The target is an HTH deoR-type domain-containing protein from Lachnospiraceae, possibly a single domain of it.

Target sequence: MKSTSDRRLAIRDYISEKRHTTVLELMREFNVGYSTIKRDLDAITATTSFYTTQGNGGGIHATDGWYASNRYFSADQEAFLKKIQSGLQTEAEQKMMESILSAFAMPRKQTV

Starting binder sequence: SKKEIKQIQKKIMQKEIRKNLKEASKINDLYQATGDPKVEKEQQKALNDLSDQLFAYFAKFDDLDDDPEDSRMLNKYLDIKKEFNQ

Predicted structure:
């Protein structure tokens, strides 16, 4: 990690991806000590929805249903939705599906 | 001195953690070989106890100088836990 801010974002993303972790795991994953992890967790409470439990090395649990940004459809999910899109009958349905795909399909570099 | 006493306490706790890591490694080998549910429960308890020990250790001795044993113990624990959960 190059900065404290970058590390804190990475911890937020790690908690979101893993759903359950511990202070001990974060110490190894981010190669920082106990006090650093504790300060990082305190710092991200406003942007990360998690709770802690005592025991087992300090359990850290993402709140059910909360995820950090950057969740995208898989390639298979995107292909399925595009197949459904080709069958939609109304302009309103087409616009809604396009909005969904624009928000959650993997970003792609556009060419000229 | 106060720092010298804390270093002695640290070494005593390291010895206990290393002993428990050695035992957890033995239990892990037995579980990997047998798949026995009784061994599985024994290993879960051993890993839970180790996680509490390591947490208390790092919380208590975080203000002392870096010690290569700290990384070795942490990595050993996490490796055993990973293998157990695979």
């Amino acid at each position: 990690m190059k900065s404290t801010s970058d590390r804190r974002l990475a911890i937020r993303d790690y908690i979101s991806e893993k759903r359950h972790t511990t202070v001990l795991e974060l110490m190894r994953e981010f190669n920082v000590g106990y006090s650093t992890i504790k300060r990082d967790l305190d710092a991200i409470t406003a942007t990360t929805s998690f709770y802690t439990t005592q025991g087992n090395g300090g359990g850290i649990h993402a709140t059910d249903g909360w995820y950090a940004s950057n969740r995208y459809f898989s390639a298979d999910q995107e292909a399925f939705l595009k197949k459904i899109q080709s069958g939609l009958q109304t302009e309103a349905e087409q616009k809604m599906m396009e909005s969904i795909l624009s928000a959650f399909a993997m970003p792609r570099k556009q060419t000229v | 001195s106060k720092k010298e006493i804390k270093q002695i306490q640290k070494k005593i706790m390291q010895k206990e953690i290393r002993k428990n890591l050695k035992e957890a490694s033995k239990i892990n080998d037995l579980y990997q070989a047998t798949g026995d549910p009784k061994v599985e429960k024994e290993q879960q308890k051993a890993l839970n106890d180790l996680s509490d020990q390591l947490f208390a250790y790092f919380a208590k001795f975080d203000d002392l100088d870096d010690d290569p044993e700290d990384s070795r113990m942490l990595n050993k624990y996490l490796d055993i836990k990973k293998e157990f959960n695979q």

All structures and changes in binding described here are computational predictions, not laboratory measurements.

With the starting binder as the reference, the first variant changes F to T at position 55, F to I at position 58 and A to Q at position 59, all in helix 2. F55 lies against the target's V23 and Y34, F58 against its L24 and M27, and A59 against its Y34. The combination is predicted to be very harmful, and no reliable binding pose emerges. Losing both aromatic rings may leave this nonpolar patch poorly covered, although no single mutation can be blamed.

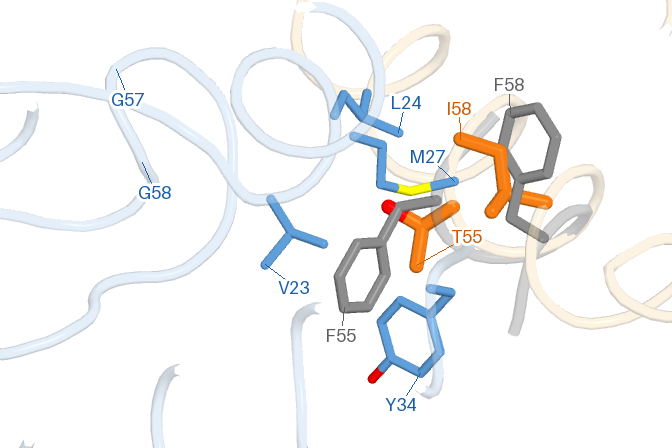
F to I at position 58 and F to T at position 55 beside target V23, L24, M27 and Y34, with old side chains in gray, new ones in orange and target residues in blue. Throughout, dashed lines are the polar contacts of just the one model drawn; a bond that most other predictions lack is treated as absent in the text.

The next variant changes N to R at position 48, which touches the target's loop residue N56, and L to W at position 74, which rests on target L24, M27 and R28 from helix 3. The prediction is strongly harmful, with the binder's placement left uncertain. Both replacements are larger, and either could crowd its site.

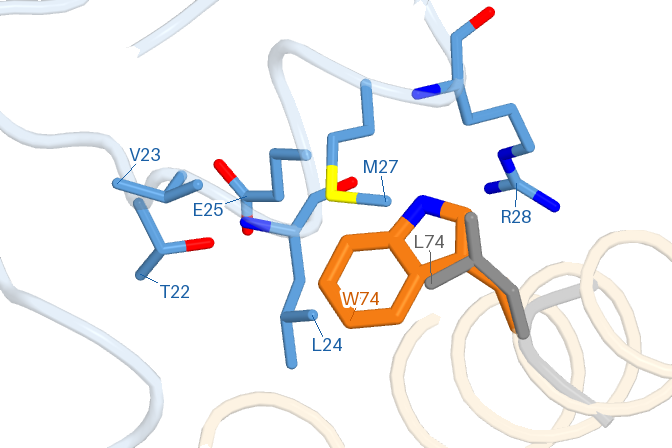
L to W at position 74, overlaid on the earlier pose near target L24, M27 and R28.

Mutating L to I at position 74 alone tests the same contacts with target L24, M27 and R28. This is predicted to be harmful. I74 retains only R28, probably because branching nearer the backbone changes the side chain's reach even though its size is the same.

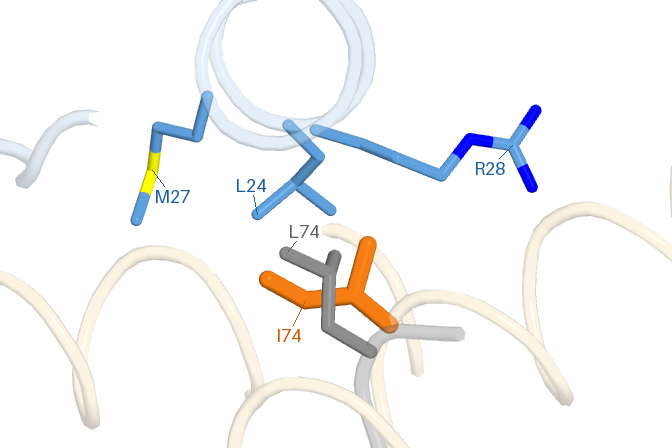
L to I at position 74, with target L24, M27 and R28.

In helix 2, L to F at position 54 replaces a side chain that meets target L24. The mutation is expected to do severe harm, and the complex cannot be modelled with confidence. A rigid ring may not fit the space that leucine occupies.

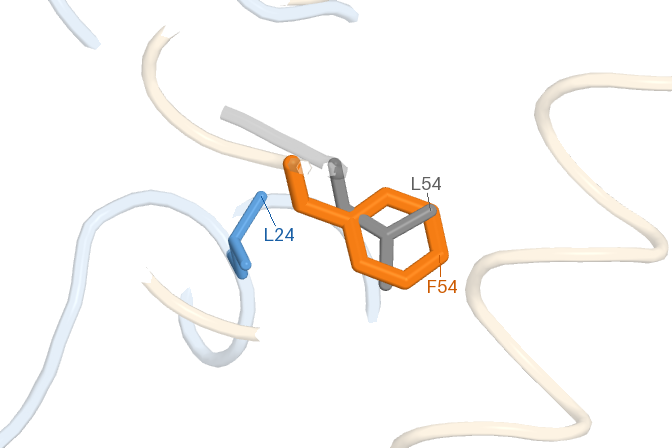
L to F at position 54, with target L24.

Another variant combines E to K at position 23, S to Q at position 51 and K to E at position 82. The binder's E23 and K82 have no lasting contact with the target, and S51 only grazes target L24 and G57. The set is predicted to be helpful and becomes the reference. Q51 hydrogen-bonds to the backbone of target G58, E82 forms a salt bridge with target R28, and the binder's N48 gains a hydrogen bond to target N56, while K23 stays out of contact. Longer reach at 51 and complementary charge at 82 are plausible causes, but their contributions are not separated.

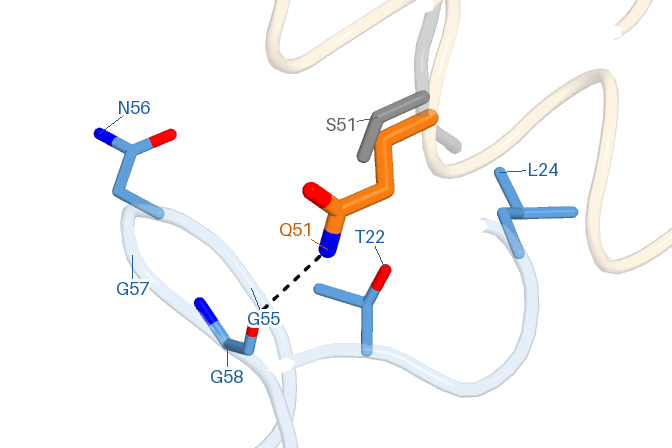
S to Q at position 51, with target L24 and the G55 to G58 loop.

E to P at position 82 replaces the glutamate paired with target R28. The predicted effect is harmful. P82 makes no steady contact, and hydrogen bonds from binder N48 to target N56 and from binder D62 to the Y34 backbone also disappear. Proline lacks the charge and may additionally distort the end of helix 3.

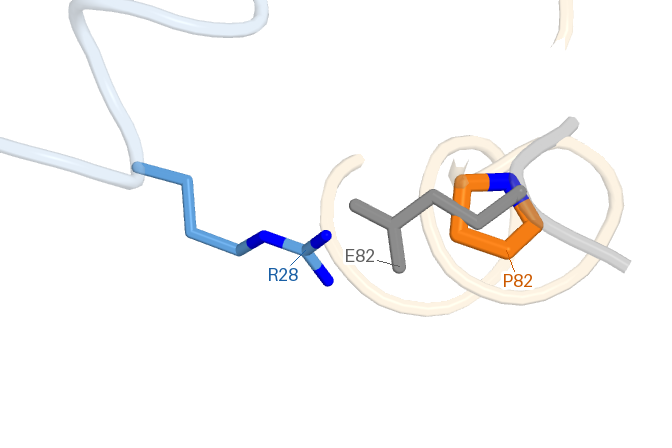
E to P at position 82, with target R28.

Q to T at position 51 and E to W at position 82 together replace the partners of the target's G58 backbone and R28. This pair is predicted to be very harmful. T51 touches target N56 instead, W82 finds no stable partner, and binder N48 loses its hydrogen bond, although F55 gains contact with target G57. Threonine is probably too short to reach G58, and tryptophan cannot form the salt bridge.

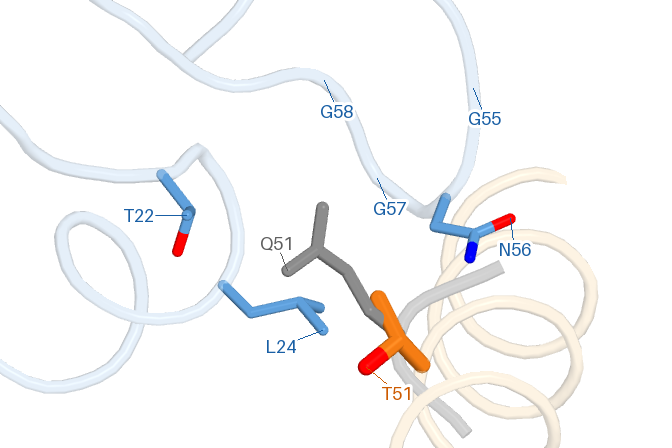
Q to T at position 51, with target N56, G57 and G58.

L to K at position 78 alters a helix 3 residue lying against target E25 and R28. Severe harm is predicted, and no dependable pose is found. Despite its charged neighbors, leucine probably serves to cover their nonpolar stems, whereas lysine would bring a positive charge close to R28.

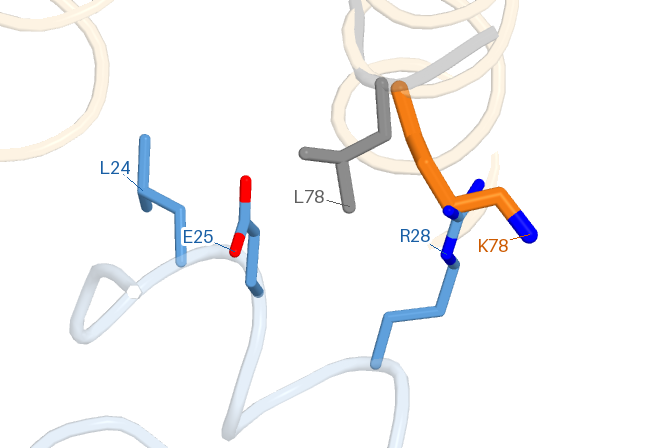
L to K at position 78, overlaid on the earlier pose near target L24, E25 and R28.

With L to Y at position 74, the residue spanning target L24, M27 and R28 becomes aromatic. The variant is predicted to be highly harmful and has no well-defined pose. Taken with the isoleucine and tryptophan variants, this suggests a site that closely matches the shape of leucine.

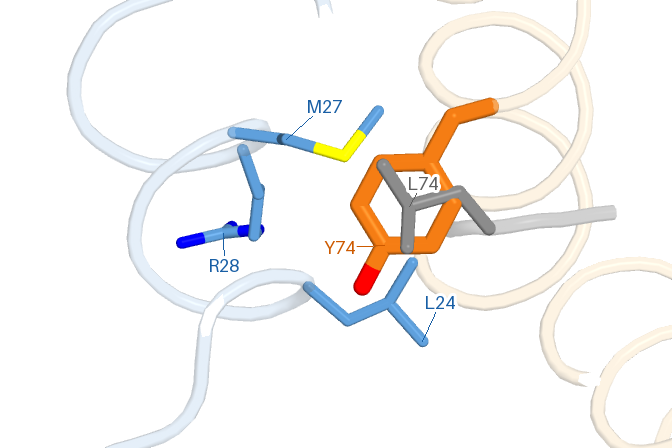
L to Y at position 74, with target L24, M27 and R28.

A to E at position 59 lengthens a small residue touching target Y34. The change is predicted to be harmless but neutral, so the reference stands. E59 still touches Y34 and binder F55 picks up target G57, while N48 and Q51 lose their bonds to the target loop. Position 59 evidently has some room, and those loop bonds may be dispensable.

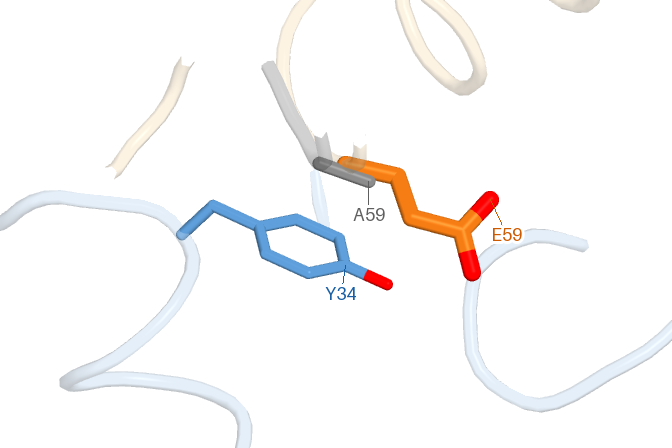
A to E at position 59, with target Y34.

The following variant changes L to W at position 54, A to L at position 59 and Y to I at position 77. Binder L54 and Y77 both contact target L24, and A59 contacts Y34. Together the mutations are expected to be very harmful, leaving no credible pose. Crowding at 54 would agree with the phenylalanine result, but the other mutations may contribute.

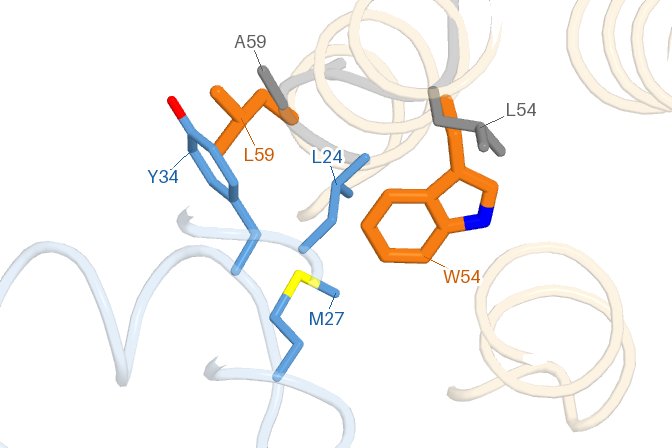
L to W at position 54 and A to L at position 59, overlaid on the earlier pose near target L24, M27 and Y34.

D to E at position 29, in helix 1, and I to M at position 80, in helix 3, affect residues with no persistent target contact. The pair is predicted to be helpful and is carried forward as the reference. Neither new residue engages the target, so the contacts do not explain the gain.

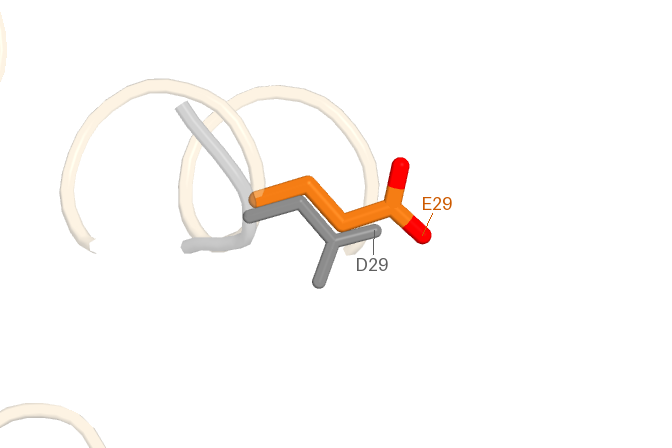
D to E at position 29, with no target residue near enough to draw.

Next come F to I at position 55, D to Q at position 62 and K to Y at position 81. F55 contacts target V23 and Y34, and K81 forms a salt bridge with target E25. D62, in a binder loop, sits against target G33 to S35 and hydrogen-bonds to S35 and the backbone of Y34 and S35. The outcome is predicted to be harmful. I55 shifts to L24, which binder L78 now also touches, Q62 holds only S35, and Y81 merely brushes target H20 and E25. Losing the salt bridge and the backbone bonds may matter, since aspartate is well suited to accepting bonds from backbone NH groups.

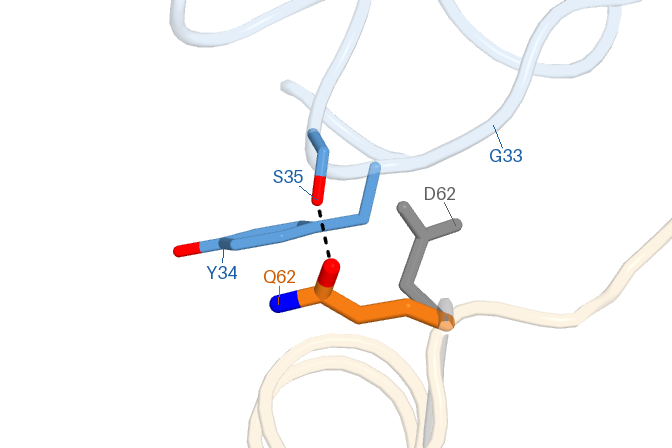
D to Q at position 62, with target G33, Y34 and S35.

A further variant changes L to Y at position 54, F to R at position 55 and E to R at position 82, whose original residues meet target L24, V23 with Y34, and R28, respectively. The predicted result is very harmful. Y54 still contacts L24, but R55 scarcely reaches Y34, R82 sits near the like-charged R28, and binder L74 loses contact with R28. Repulsion is a likely contributor, alongside poorer packing.

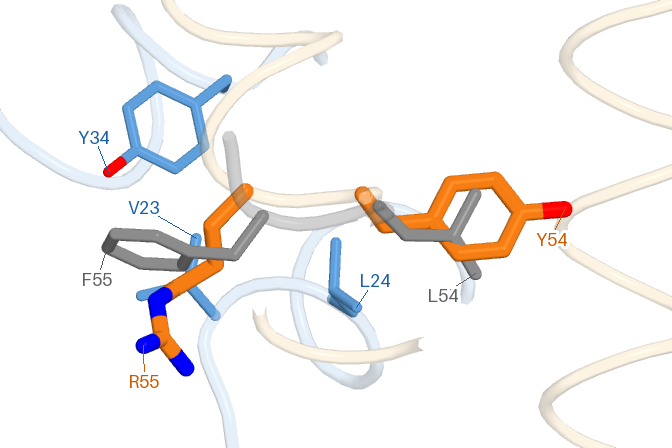
F to R at position 55 and L to Y at position 54, with target V23, L24 and Y34.

L to I at position 74 is tried again on the current reference, where leucine still contacts target L24, M27 and R28. Here it is predicted to be strongly harmful. I74 keeps only M27, again suggesting that isoleucine cannot span the site.

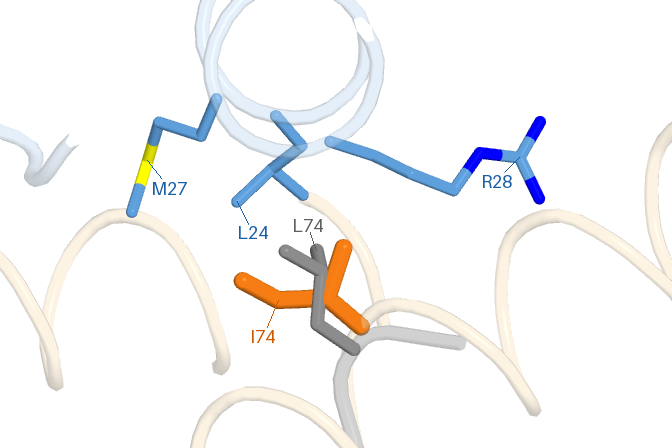
L to I at position 74, with target L24, M27 and R28.

Along helix 3, L to V at position 78, K to P at position 81 and E to Y at position 82 replace the residue resting on target E25 and R28 and salt-bridge partners of each. The prediction is for severe harm, with no trustworthy pose. The variant removes complementary charges, shortens a packing residue and puts proline in a helix, any of which could be responsible.

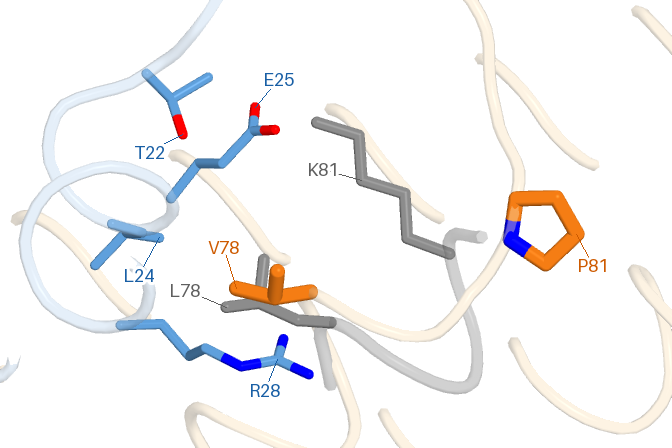
L to V at position 78 and K to P at position 81, with target L24, E25 and R28.

F to E at position 55 puts an acidic residue in place of the ring contacting target V23 and Y34. It is predicted to be helpful and becomes the reference. E55 lies against L24 and Y34, presumably through its nonpolar stem, and shows no salt bridge, so the contacts leave the gain unexplained. A ring is evidently not required here, and the earlier losses involving position 55 may owe much to their accompanying mutations.

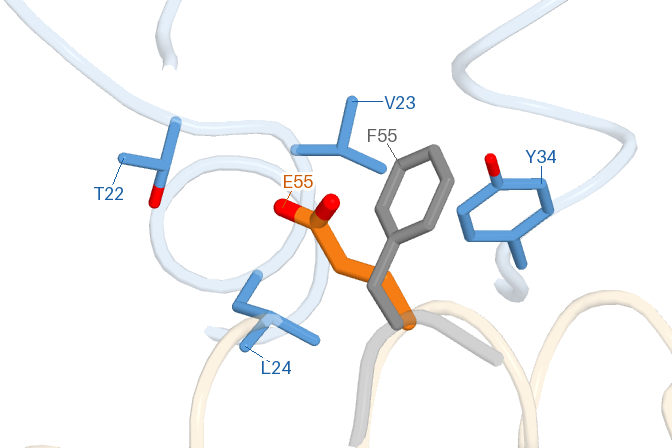
F to E at position 55, with target V23, L24 and Y34.

This variant is the best overall, with a confidently modelled interface and far better predicted binding than the starting binder. It carries K23, E29, Q51, E55, M80 and E82.

Final binder sequence: SKKEIKQIQKKIMQKEIRKNLKKASKINELYQATGDPKVEKEQQKALNDLQDQLEAYFAKFDDLDDDPEDSRMLNKYLDMKEEFNQ

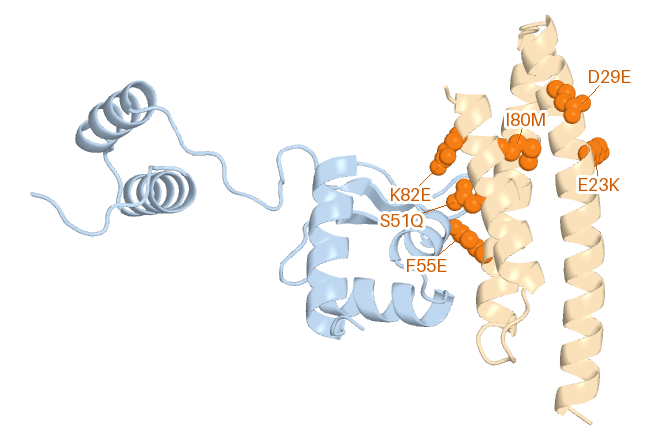
The final complex, with the target in pale blue, the binder in pale orange and side chains that differ from the start as orange spheres.

For this target, the predictions favor a closely fitted nonpolar core around its L24, M27 and Y34, bordered by complementary charges. Leucine is preferred at binder positions 54, 74 and 78, with the strongest evidence at 74. F58 and Y77 complete the core, though neither is tested alone. Glutamate is favored over phenylalanine at 55, and position 59 accepts alanine or glutamate. At the edges, the best design offers acidic D79 and E82 to target R28, basic K81 to target E25, and D62 to target S35 and the adjacent backbone. N48 and Q51 add polar contacts with the target's N56 to G58 loop, which appear less essential. The predictions argue against aromatic residues at 54 or 74, isoleucine at 74, positive charge facing R28, and proline near the end of helix 3.